The target was L-2,4-diaminobutyric acid acetyltransferase from Gammaproteobacteria, and the starting design was a 76-residue helical minibinder. All structures and outcomes described here were predicted by a structural model and, however plausible, remain unverified by experiment.

Target sequence: MKIRRPRAADGARVWHLVENSGVLDRNSAYVYLLLCSHFSDTCAIAEQDDQLLGFVTGYRLPERPQTWFVWQVGVSARARGRGLGKRLLHAVLNRHDDLNTIEATVSPSNRASRALFGSIARELHAPLRESDGFESHLFPAAHEDEPALRIGPFSARPTQDRPAGVALPRRQLI

Starting design: MKSNEEVIKDIYDFLMLAFQLMISPDMSDEELEELYEEYREELEEEAENEEQEELVEELMEEFREMVEEFLRENRQ

Predicted structure:
């Protein structure tokens, strides 16, 4: 299995994974073309044998560029039990040692995403805070609230517990 | 109030998505026990009556068995 930065050609496969999930919010395919090309540095895909197994999409907040806003995380059911949601998030974090905060909006009913971000916050030893985010009245049709989850500040660097005589490099992107 | 069928579906969907997103062969037994307890506590806080608490307990045990069987087959 390989985790890497997407390219525009990956957009259609990400779109199909979202469409087939039954649980992720759907978007036009064009959104995934933009995310996989213009924002590829803050996205990641996992693939094996030319099959897309998972992805994360997101971008740096324009006015707070050390904050990574996570739009969607998706993992194929066939890739269960591989820690892939957390591995995808860490792949982007390790690529950018200047990121110190994660934000996302996650509806109250989305227990799995809330648990994922809770787990990441614990691994990063960082506070997790919730605020109003996008309240339901802002949406043009019926929609539950989308509270904002904020994880941070944190350090994305690996620990220095490695054996003496081994340099502790920045993490390599996969 | 949700029907039992709806409660079962909601819990099952959450647990299967957690399996997809977070469960890993690299997790220690201690990490797995902490995860099971965390999920059980959250689901129990949302349970509206004793019947729903029993469903949480049953589904968490089924989930634990499923995860542990998967890990036995996938750890080297």
């Amino acid at each position: 299995m390989k985790i890497r930065r997407p390219r525009a050609a990956d957009g259609a496969r990400v779109w199909h994974l979202v469409e087939n999930s039954g649980v992720l919010d759907r978007n036009s395919a064009y959104v995934y073309l933009l995310l996989c090309s213009h924002f590829s540095d803050t996205c990641a895909i996992a693939e094996q044998d030319d099959q897309l197994l998972g992805f994360v999409t997101g971008y740096r907040l324009p006015e707070r560029p050390q904050t990574w806003f996570v739009w969607q995380v998706g993992v194929s059911a066939r890739a269960r039990g591989r820690g892939l949601g957390k591995r995808l998030l860490h792949a982007v974090l390790n690529r950018h040692d200047d990121l110190n905060t994660i934000e996302a909006t996650v509806s109250p009913s989305n227990r799995a995403s809330r648990a994922l971000f809770g787990s990441i916050a614990r691994e990063l030893h960082a506070p997790l805070r919730e605020s109003d985010g996008f309240e339901s009245h802002l949406f043009p049709a019926a929609h539950e609230d989308e509270p904002a989850l904020r994880i941070g500040p944190f350090s994305a660097r690996p620990t220095q517990d490695r054996p003496a005589g081994v340099a502790l490099p920045r993490r390599q992107l996969i | 109030m949700k029907s039992n069928e709806e409660v079962i579906k909601d819990i099952y969907d959450f647990l299967m998505l957690a399996f997809q997103l977070m469960i890993s062969p690299d997790m220690s037994d201690e990490e797995l026990e902490e995860l099971y307890e965390e999920y059980r506590e959250e689901l129990e806080e949302e349970a509206e009556n004793e019947e729903q608490e029993e469903l949480v307990e049953e589904l968490m045990e089924e989930f634990r068995e499923m995860v542990e069987e998967f890990l036995r087959e996938n750890r080297q």

The binder's first helix and the following loop lay against a glycine-rich target loop, Ser76 to Gly83, and its flanking strand and helix. Binder Phe19, Leu21 and Ile23 made backbone hydrogen bonds there, and Gln20 reached target Val75. Binder Phe14 and Met22 rested on a target helix running through Arg111, Ala112, Ala115 and Leu116, while Glu38 and Glu46, on the binder's second helix, formed salt bridges with target Arg122 and Arg111.

Each variant carried one replacement and was compared with the incumbent, the best design up to that point.

## Gln20 to alanine

Swapped into the starting design, p.Gln20Ala was predicted to impair binding severely. The glutamine, in the first helix, had hydrogen-bonded to the backbone of target Val75 and packed against Val75, Ser76 and Ala77. Alanine touched Val75 and Arg80 but had no amide to offer, and losing that polar anchor probably accounted for much of the cost. The starting design remained the incumbent.

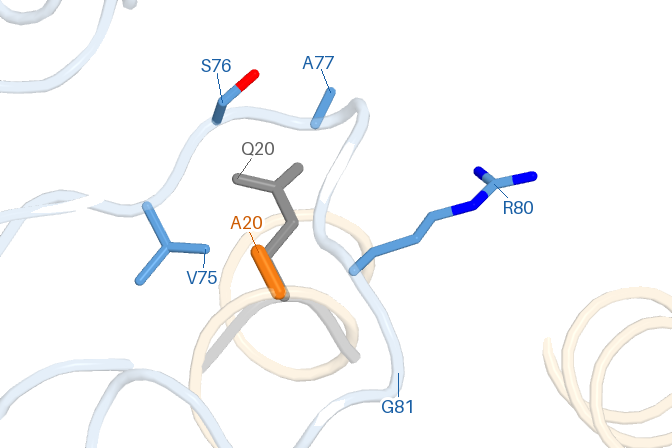
Binder p.Gln20Ala near target Val75, Ser76, Ala77, Arg80 and Gly81, with the old side chain gray, the new one orange and target residues blue. These views use one predicted model apiece and draw its polar contacts as dashes; only those that persist from model to model count as bonds in the text.

## Glu38 to tyrosine

After p.Glu38Tyr, the computed affinity for the target was much lower. The second helix gave up its salt bridge to target Arg122, and the tyrosine settled against Ala115 instead. A neutral ring on a small methyl group was apparently a poor exchange for a charge pair, and Glu38 was kept.

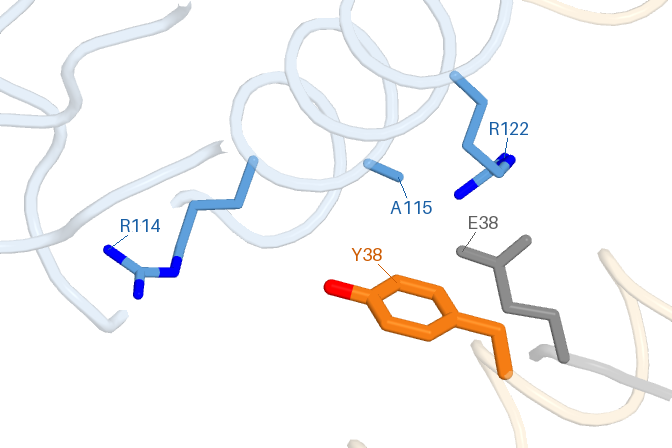
Binder p.Glu38Tyr with target Arg114, Ala115 and Arg122.

## Pro25 to valine

The p.Pro25Val variant was built from the starting design and was the stronger binder in the model. Proline, in the loop after the first helix, had only grazed target Gly81 and Arg82. Valine formed a backbone hydrogen bond with Gly81, plausibly because it has the backbone NH that proline lacks. Elsewhere, binder Phe70 gained contact with target Arg80, and binder Ile23 stopped packing on Gly81. This variant became the incumbent.

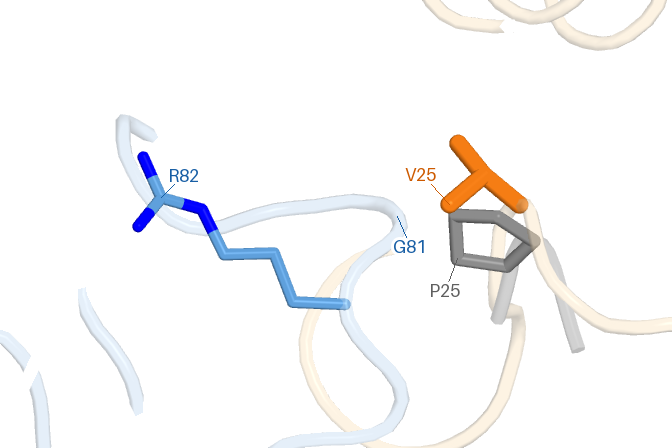
Binder p.Pro25Val beside target Gly81 and Arg82.

## Ile23 to leucine

Owing to p.Ile23Leu, the modelled complex weakened sharply, and the binder could no longer be placed with confidence. Ile23, in the same loop, had made backbone hydrogen bonds with target Arg82 and Gly83. Leucine has the same backbone atoms, so those contacts alone did not explain the result. Isoleucine's branching next to the backbone may have helped shape the loop. The incumbent stood.

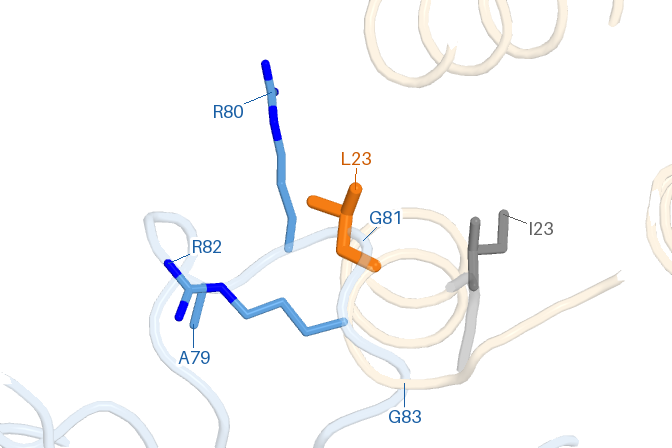
Binder p.Ile23Leu, laid onto the earlier design's pose, with target Ala79 through Gly83.

## Phe19 to alanine

Introduced into the incumbent, p.Phe19Ala greatly impaired predicted binding and left no reliable pose. The first-helix phenylalanine had packed against target Arg80 and Gly81 while its backbone hydrogen-bonded to Gly81. Glycine leaves the main chain exposed for a flat ring to cover, which a methyl group presumably could not do. The replacement was dropped.

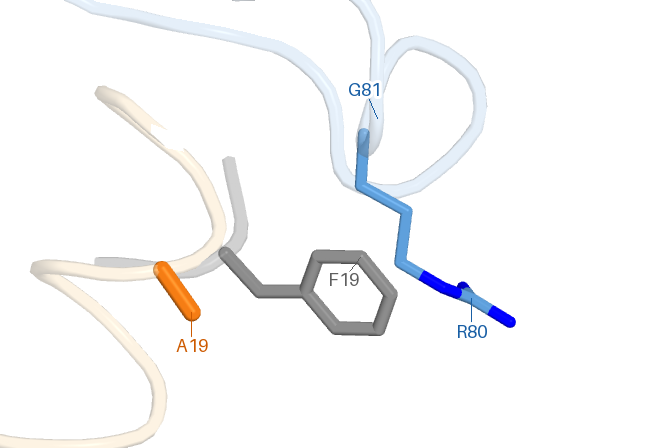
Binder p.Phe19Ala with target Arg80 and Gly81.

## Phe14 to glutamine

With p.Phe14Gln, the expected affinity was far lower. This first-helix ring had lain across target Arg111, Ala112 and Ala115. Glutamine instead touched Asn110 and hydrogen-bonded to the backbone of Arg111 and Ala112. Binder Asp13 gained contact with target Val23, and binder Lys2 no longer sat near the like-charged Arg111, but binder Met22 lost target Lys86. The new polar bonds seemingly could not make up for the ring's broad packing, so Phe14 stayed.

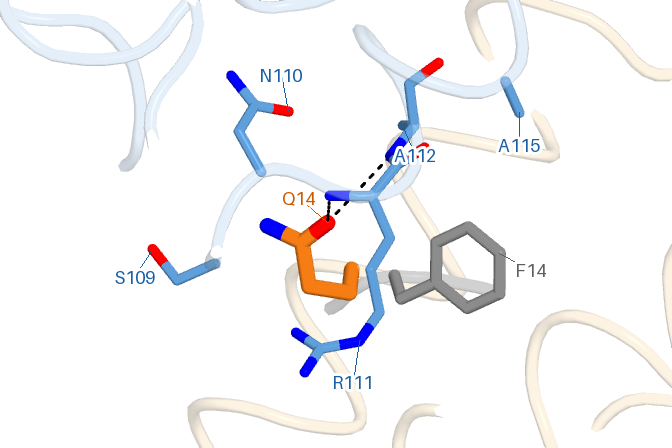
Binder p.Phe14Gln near target Ser109, Asn110, Arg111, Ala112 and Ala115.

## Phe14 to methionine

The p.Phe14Met variant, built from the same incumbent, was predicted to be much the weaker binder. Methionine kept target Arg111 but let go of Ala112 and Ala115. Among other shifts, binder Leu21 and Tyr39 picked up those alanines, while Leu21 lost its packing on target Gly85 and its backbone hydrogen bond to Lys86. Hydrophobicity alone appeared insufficient at position 14, and the incumbent was unchanged.

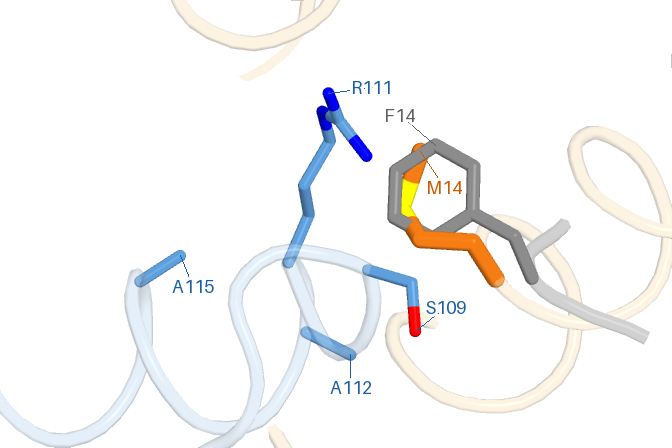
Binder p.Phe14Met near target Ser109, Arg111, Ala112 and Ala115.

## Ile23 to tryptophan

As a result of p.Ile23Trp, the computed complex weakened drastically. With no trustworthy pose, the fate of the backbone bonds to target Arg82 and Gly83 could not be read. Bulk might have contributed, but leucine had fared poorly at isoleucine's own size, suggesting a need for a particular shape. Ile23 was retained.

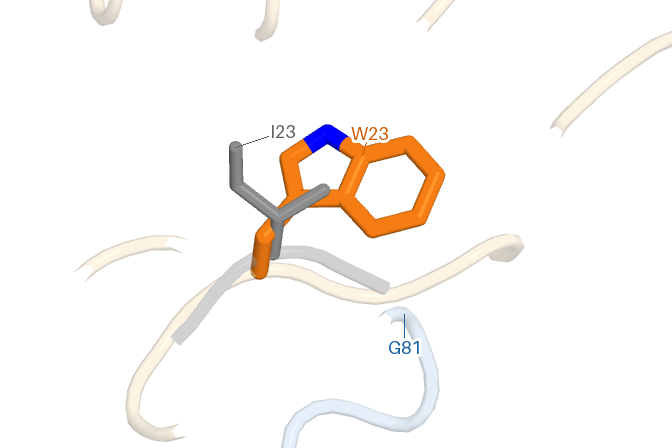
Binder p.Ile23Trp, laid onto the earlier design's pose, beside target Gly81.

## Met22 to isoleucine

Swapped into the incumbent, p.Met22Ile boosted predicted binding. Methionine, at the end of the first helix, had packed on target Lys86, Ala115 and Leu116, and isoleucine kept only Ala115 and Leu116. The contacts alone did not explain the gain, though a shorter, stiffer side chain may fit this nonpolar patch with less loss of freedom. The variant, carrying Ile22 and Val25, became the incumbent.

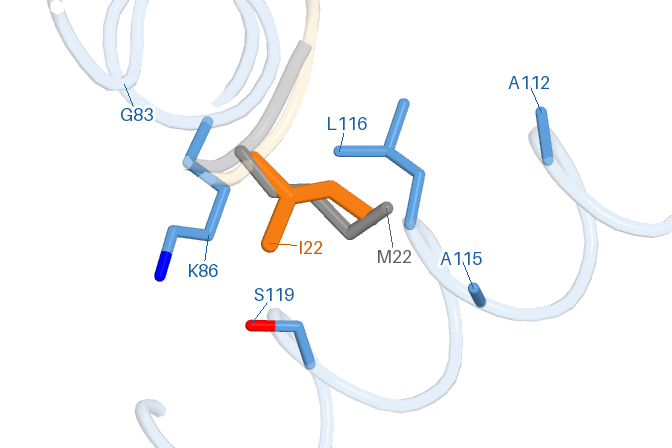
Binder p.Met22Ile among target Gly83, Lys86, Ala112, Ala115, Leu116 and Ser119.

## Glu46 to aspartate

After p.Glu46Asp, the modelled affinity was about the same. Although shorter by a methylene, aspartate preserved the second helix's salt bridge to target Arg111, perhaps because the long arginine could adjust. With no clear gain, the incumbent kept Glu46.

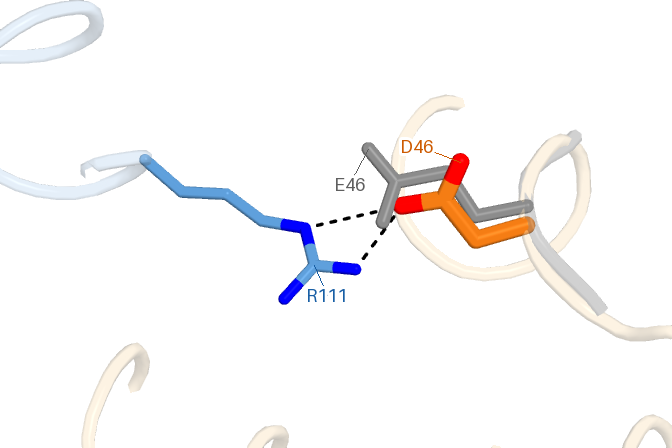
Binder p.Glu46Asp with target Arg111.

## Ser24 to aspartate

The p.Ser24Asp variant of the incumbent was predicted to be neither appreciably stronger nor weaker. The loop serine had lightly brushed target Gly81, Arg82 and Gly83. Aspartate packed against Arg82 and Gly83 but formed no salt bridge, which may be why the added charge brought no benefit. It was not carried forward.

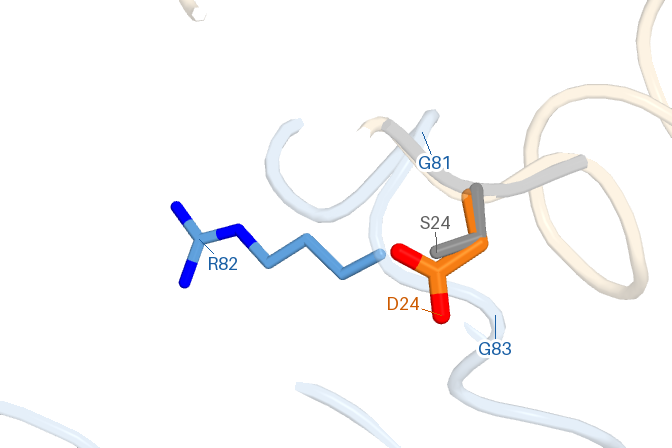
Binder p.Ser24Asp beside target Gly81, Arg82 and Gly83.

## Gln20 to alanine, with Ile22 and Val25

Owing to p.Gln20Ala, now made in the updated incumbent, the predicted complex weakened, though by less than in the starting design. The hydrogen bond to target Val75 disappeared again, and alanine only skimmed Val75, Ser76, Ala79, Arg80, Leu84 and Gly85. Ile22 and Val25 may have cushioned the loss, but their contributions were not separated. Gln20 stayed.

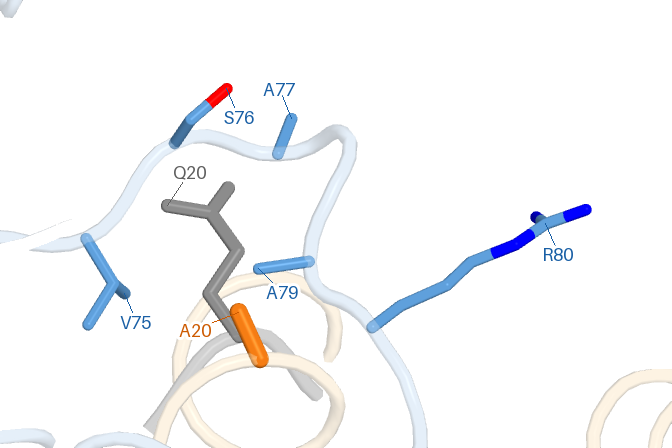
Binder p.Gln20Ala near target Val75, Ser76, Ala77, Ala79 and Arg80.

## Phe19 to methionine

Placed in the incumbent, p.Phe19Met impaired binding in the model. Methionine retained the packing on target Arg80 and the backbone hydrogen bond to Gly81, but no longer packed on that glycine, while binder Tyr39 gained target Ala115. The penalty was milder than alanine's had been, consistent with a long side chain doing part of the ring's job. Phe19 was kept.

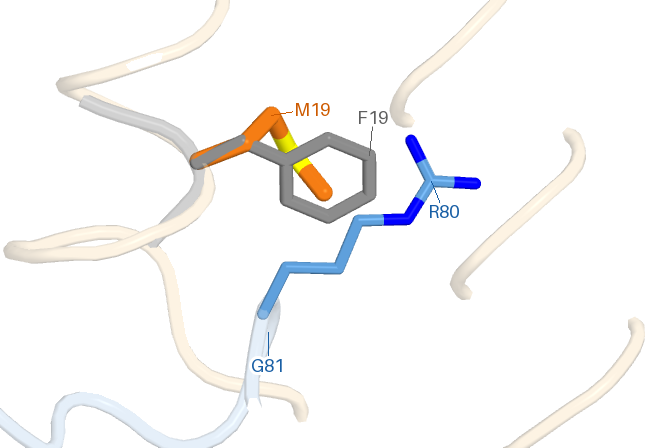
Binder p.Phe19Met with target Arg80 and Gly81.

## Phe14 to isoleucine

Following p.Phe14Ile, the computed affinity was much lower. In this incumbent the ring had covered target Arg111 and Ala112, whereas isoleucine reached only Arg111. Binder Leu21 and Tyr39 gained contacts with target Ala112 and Ala115, respectively, and binder Leu43 lost Arg111. Like glutamine and methionine, isoleucine did not pack on Ala112, pointing to a need for the ring's breadth. The incumbent held.

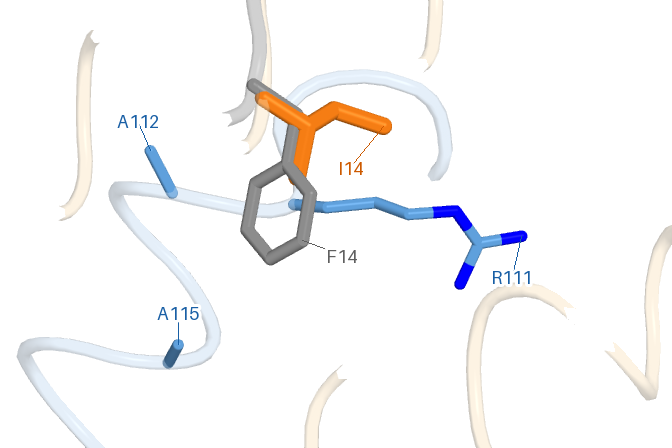
Binder p.Phe14Ile near target Arg111, Ala112 and Ala115.

## Leu21 to phenylalanine

Built from the incumbent, the p.Leu21Phe variant was by far the weaker binder in the prediction. The first-helix leucine had packed on target Val75 and made backbone hydrogen bonds with Gly85 and Lys86. Phenylalanine spread over Val73, Gly74, Val75 and Gly85, but the Lys86 bond was lost, as was binder Gln20's packing on Val75 and Ser76. The larger ring probably pushed the helix out of its seat, and the replacement was discarded.

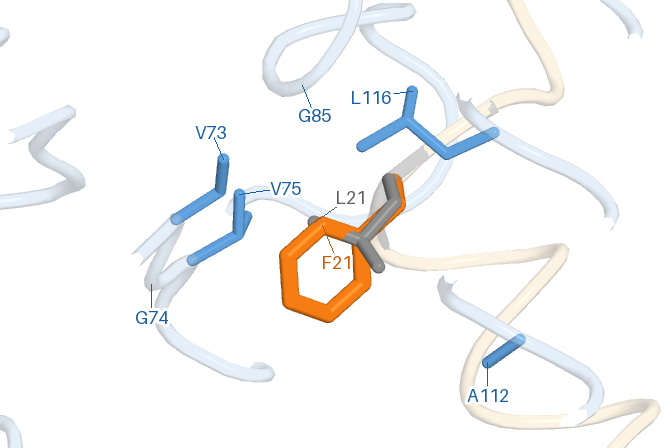
Binder p.Leu21Phe among target Val73, Gly74, Val75, Gly85, Ala112 and Leu116.

## Gln20 to leucine

Because of p.Gln20Leu, the modelled complex weakened. Leucine packed on target Val75, Ala77 and Arg80, but gave up Ser76 and could not hydrogen-bond through its side chain to the Val75 backbone. Together with the alanine variants, this suggested that the amide mattered beyond filling space. The incumbent kept Gln20.

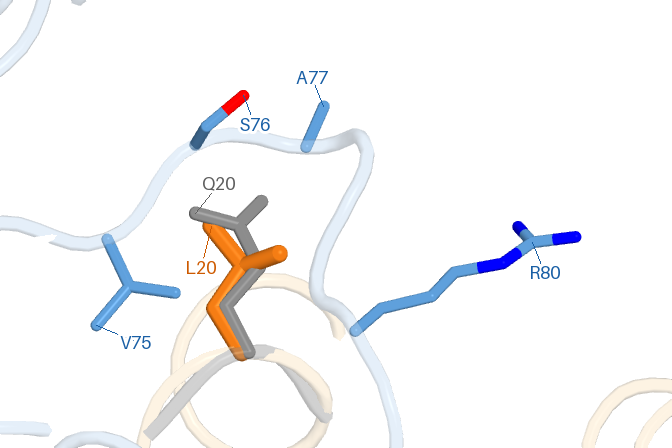
Binder p.Gln20Leu near target Val75, Ser76, Ala77 and Arg80.

## The final design and what the target favored

The best design overall carried p.Met22Ile and p.Pro25Val. It was predicted to bind far better than the starting design, with a confidently modelled interface.

Final design: MKSNEEVIKDIYDFLMLAFQLIISVDMSDEELEELYEEYREELEEEAENEEQEELVEELMEEFREMVEEFLRENRQ

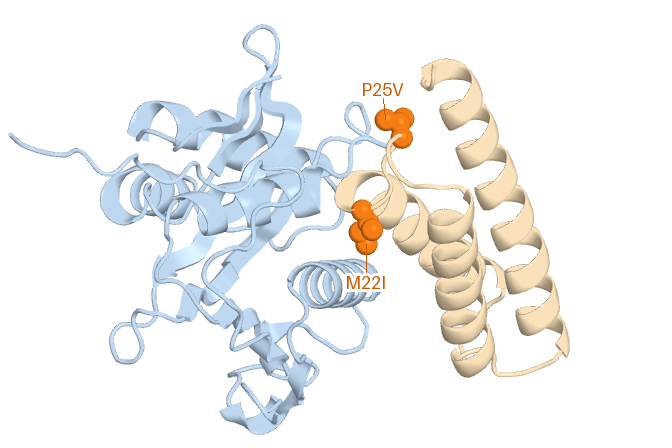
The whole final complex, with the target pale blue, the binder pale orange and the side chains that differ from the start as orange spheres.

The predictions favored a binder whose backbone, at positions 19, 21, 23 and 25, hydrogen-bonded to the target stretch from Gly81 to Lys86. Supporting that arrangement were isoleucine at 23, leucine at 21 and, at 25, valine with its free backbone NH. Binder positions 14 and 19 preferred phenylalanine rings, lying on target Arg111 and Ala112 and on Arg80 and Gly81, respectively. Position 20 favored glutamine's amide for the target Val75 backbone, and position 22 a compact hydrophobe against Ala115 and Leu116. Acidic side chains at 38 and 46 matched target Arg122 and Arg111, with either acid serving at 46, while position 24 tolerated serine or aspartate.

The predictions argued against removing either ring, making position 20 nonpolar, enlarging Leu21, trading away the charge at 38, or altering Ile23, even to leucine. Additional contacts were no guarantee of better predicted binding, especially when they came at the expense of an existing backbone hydrogen bond.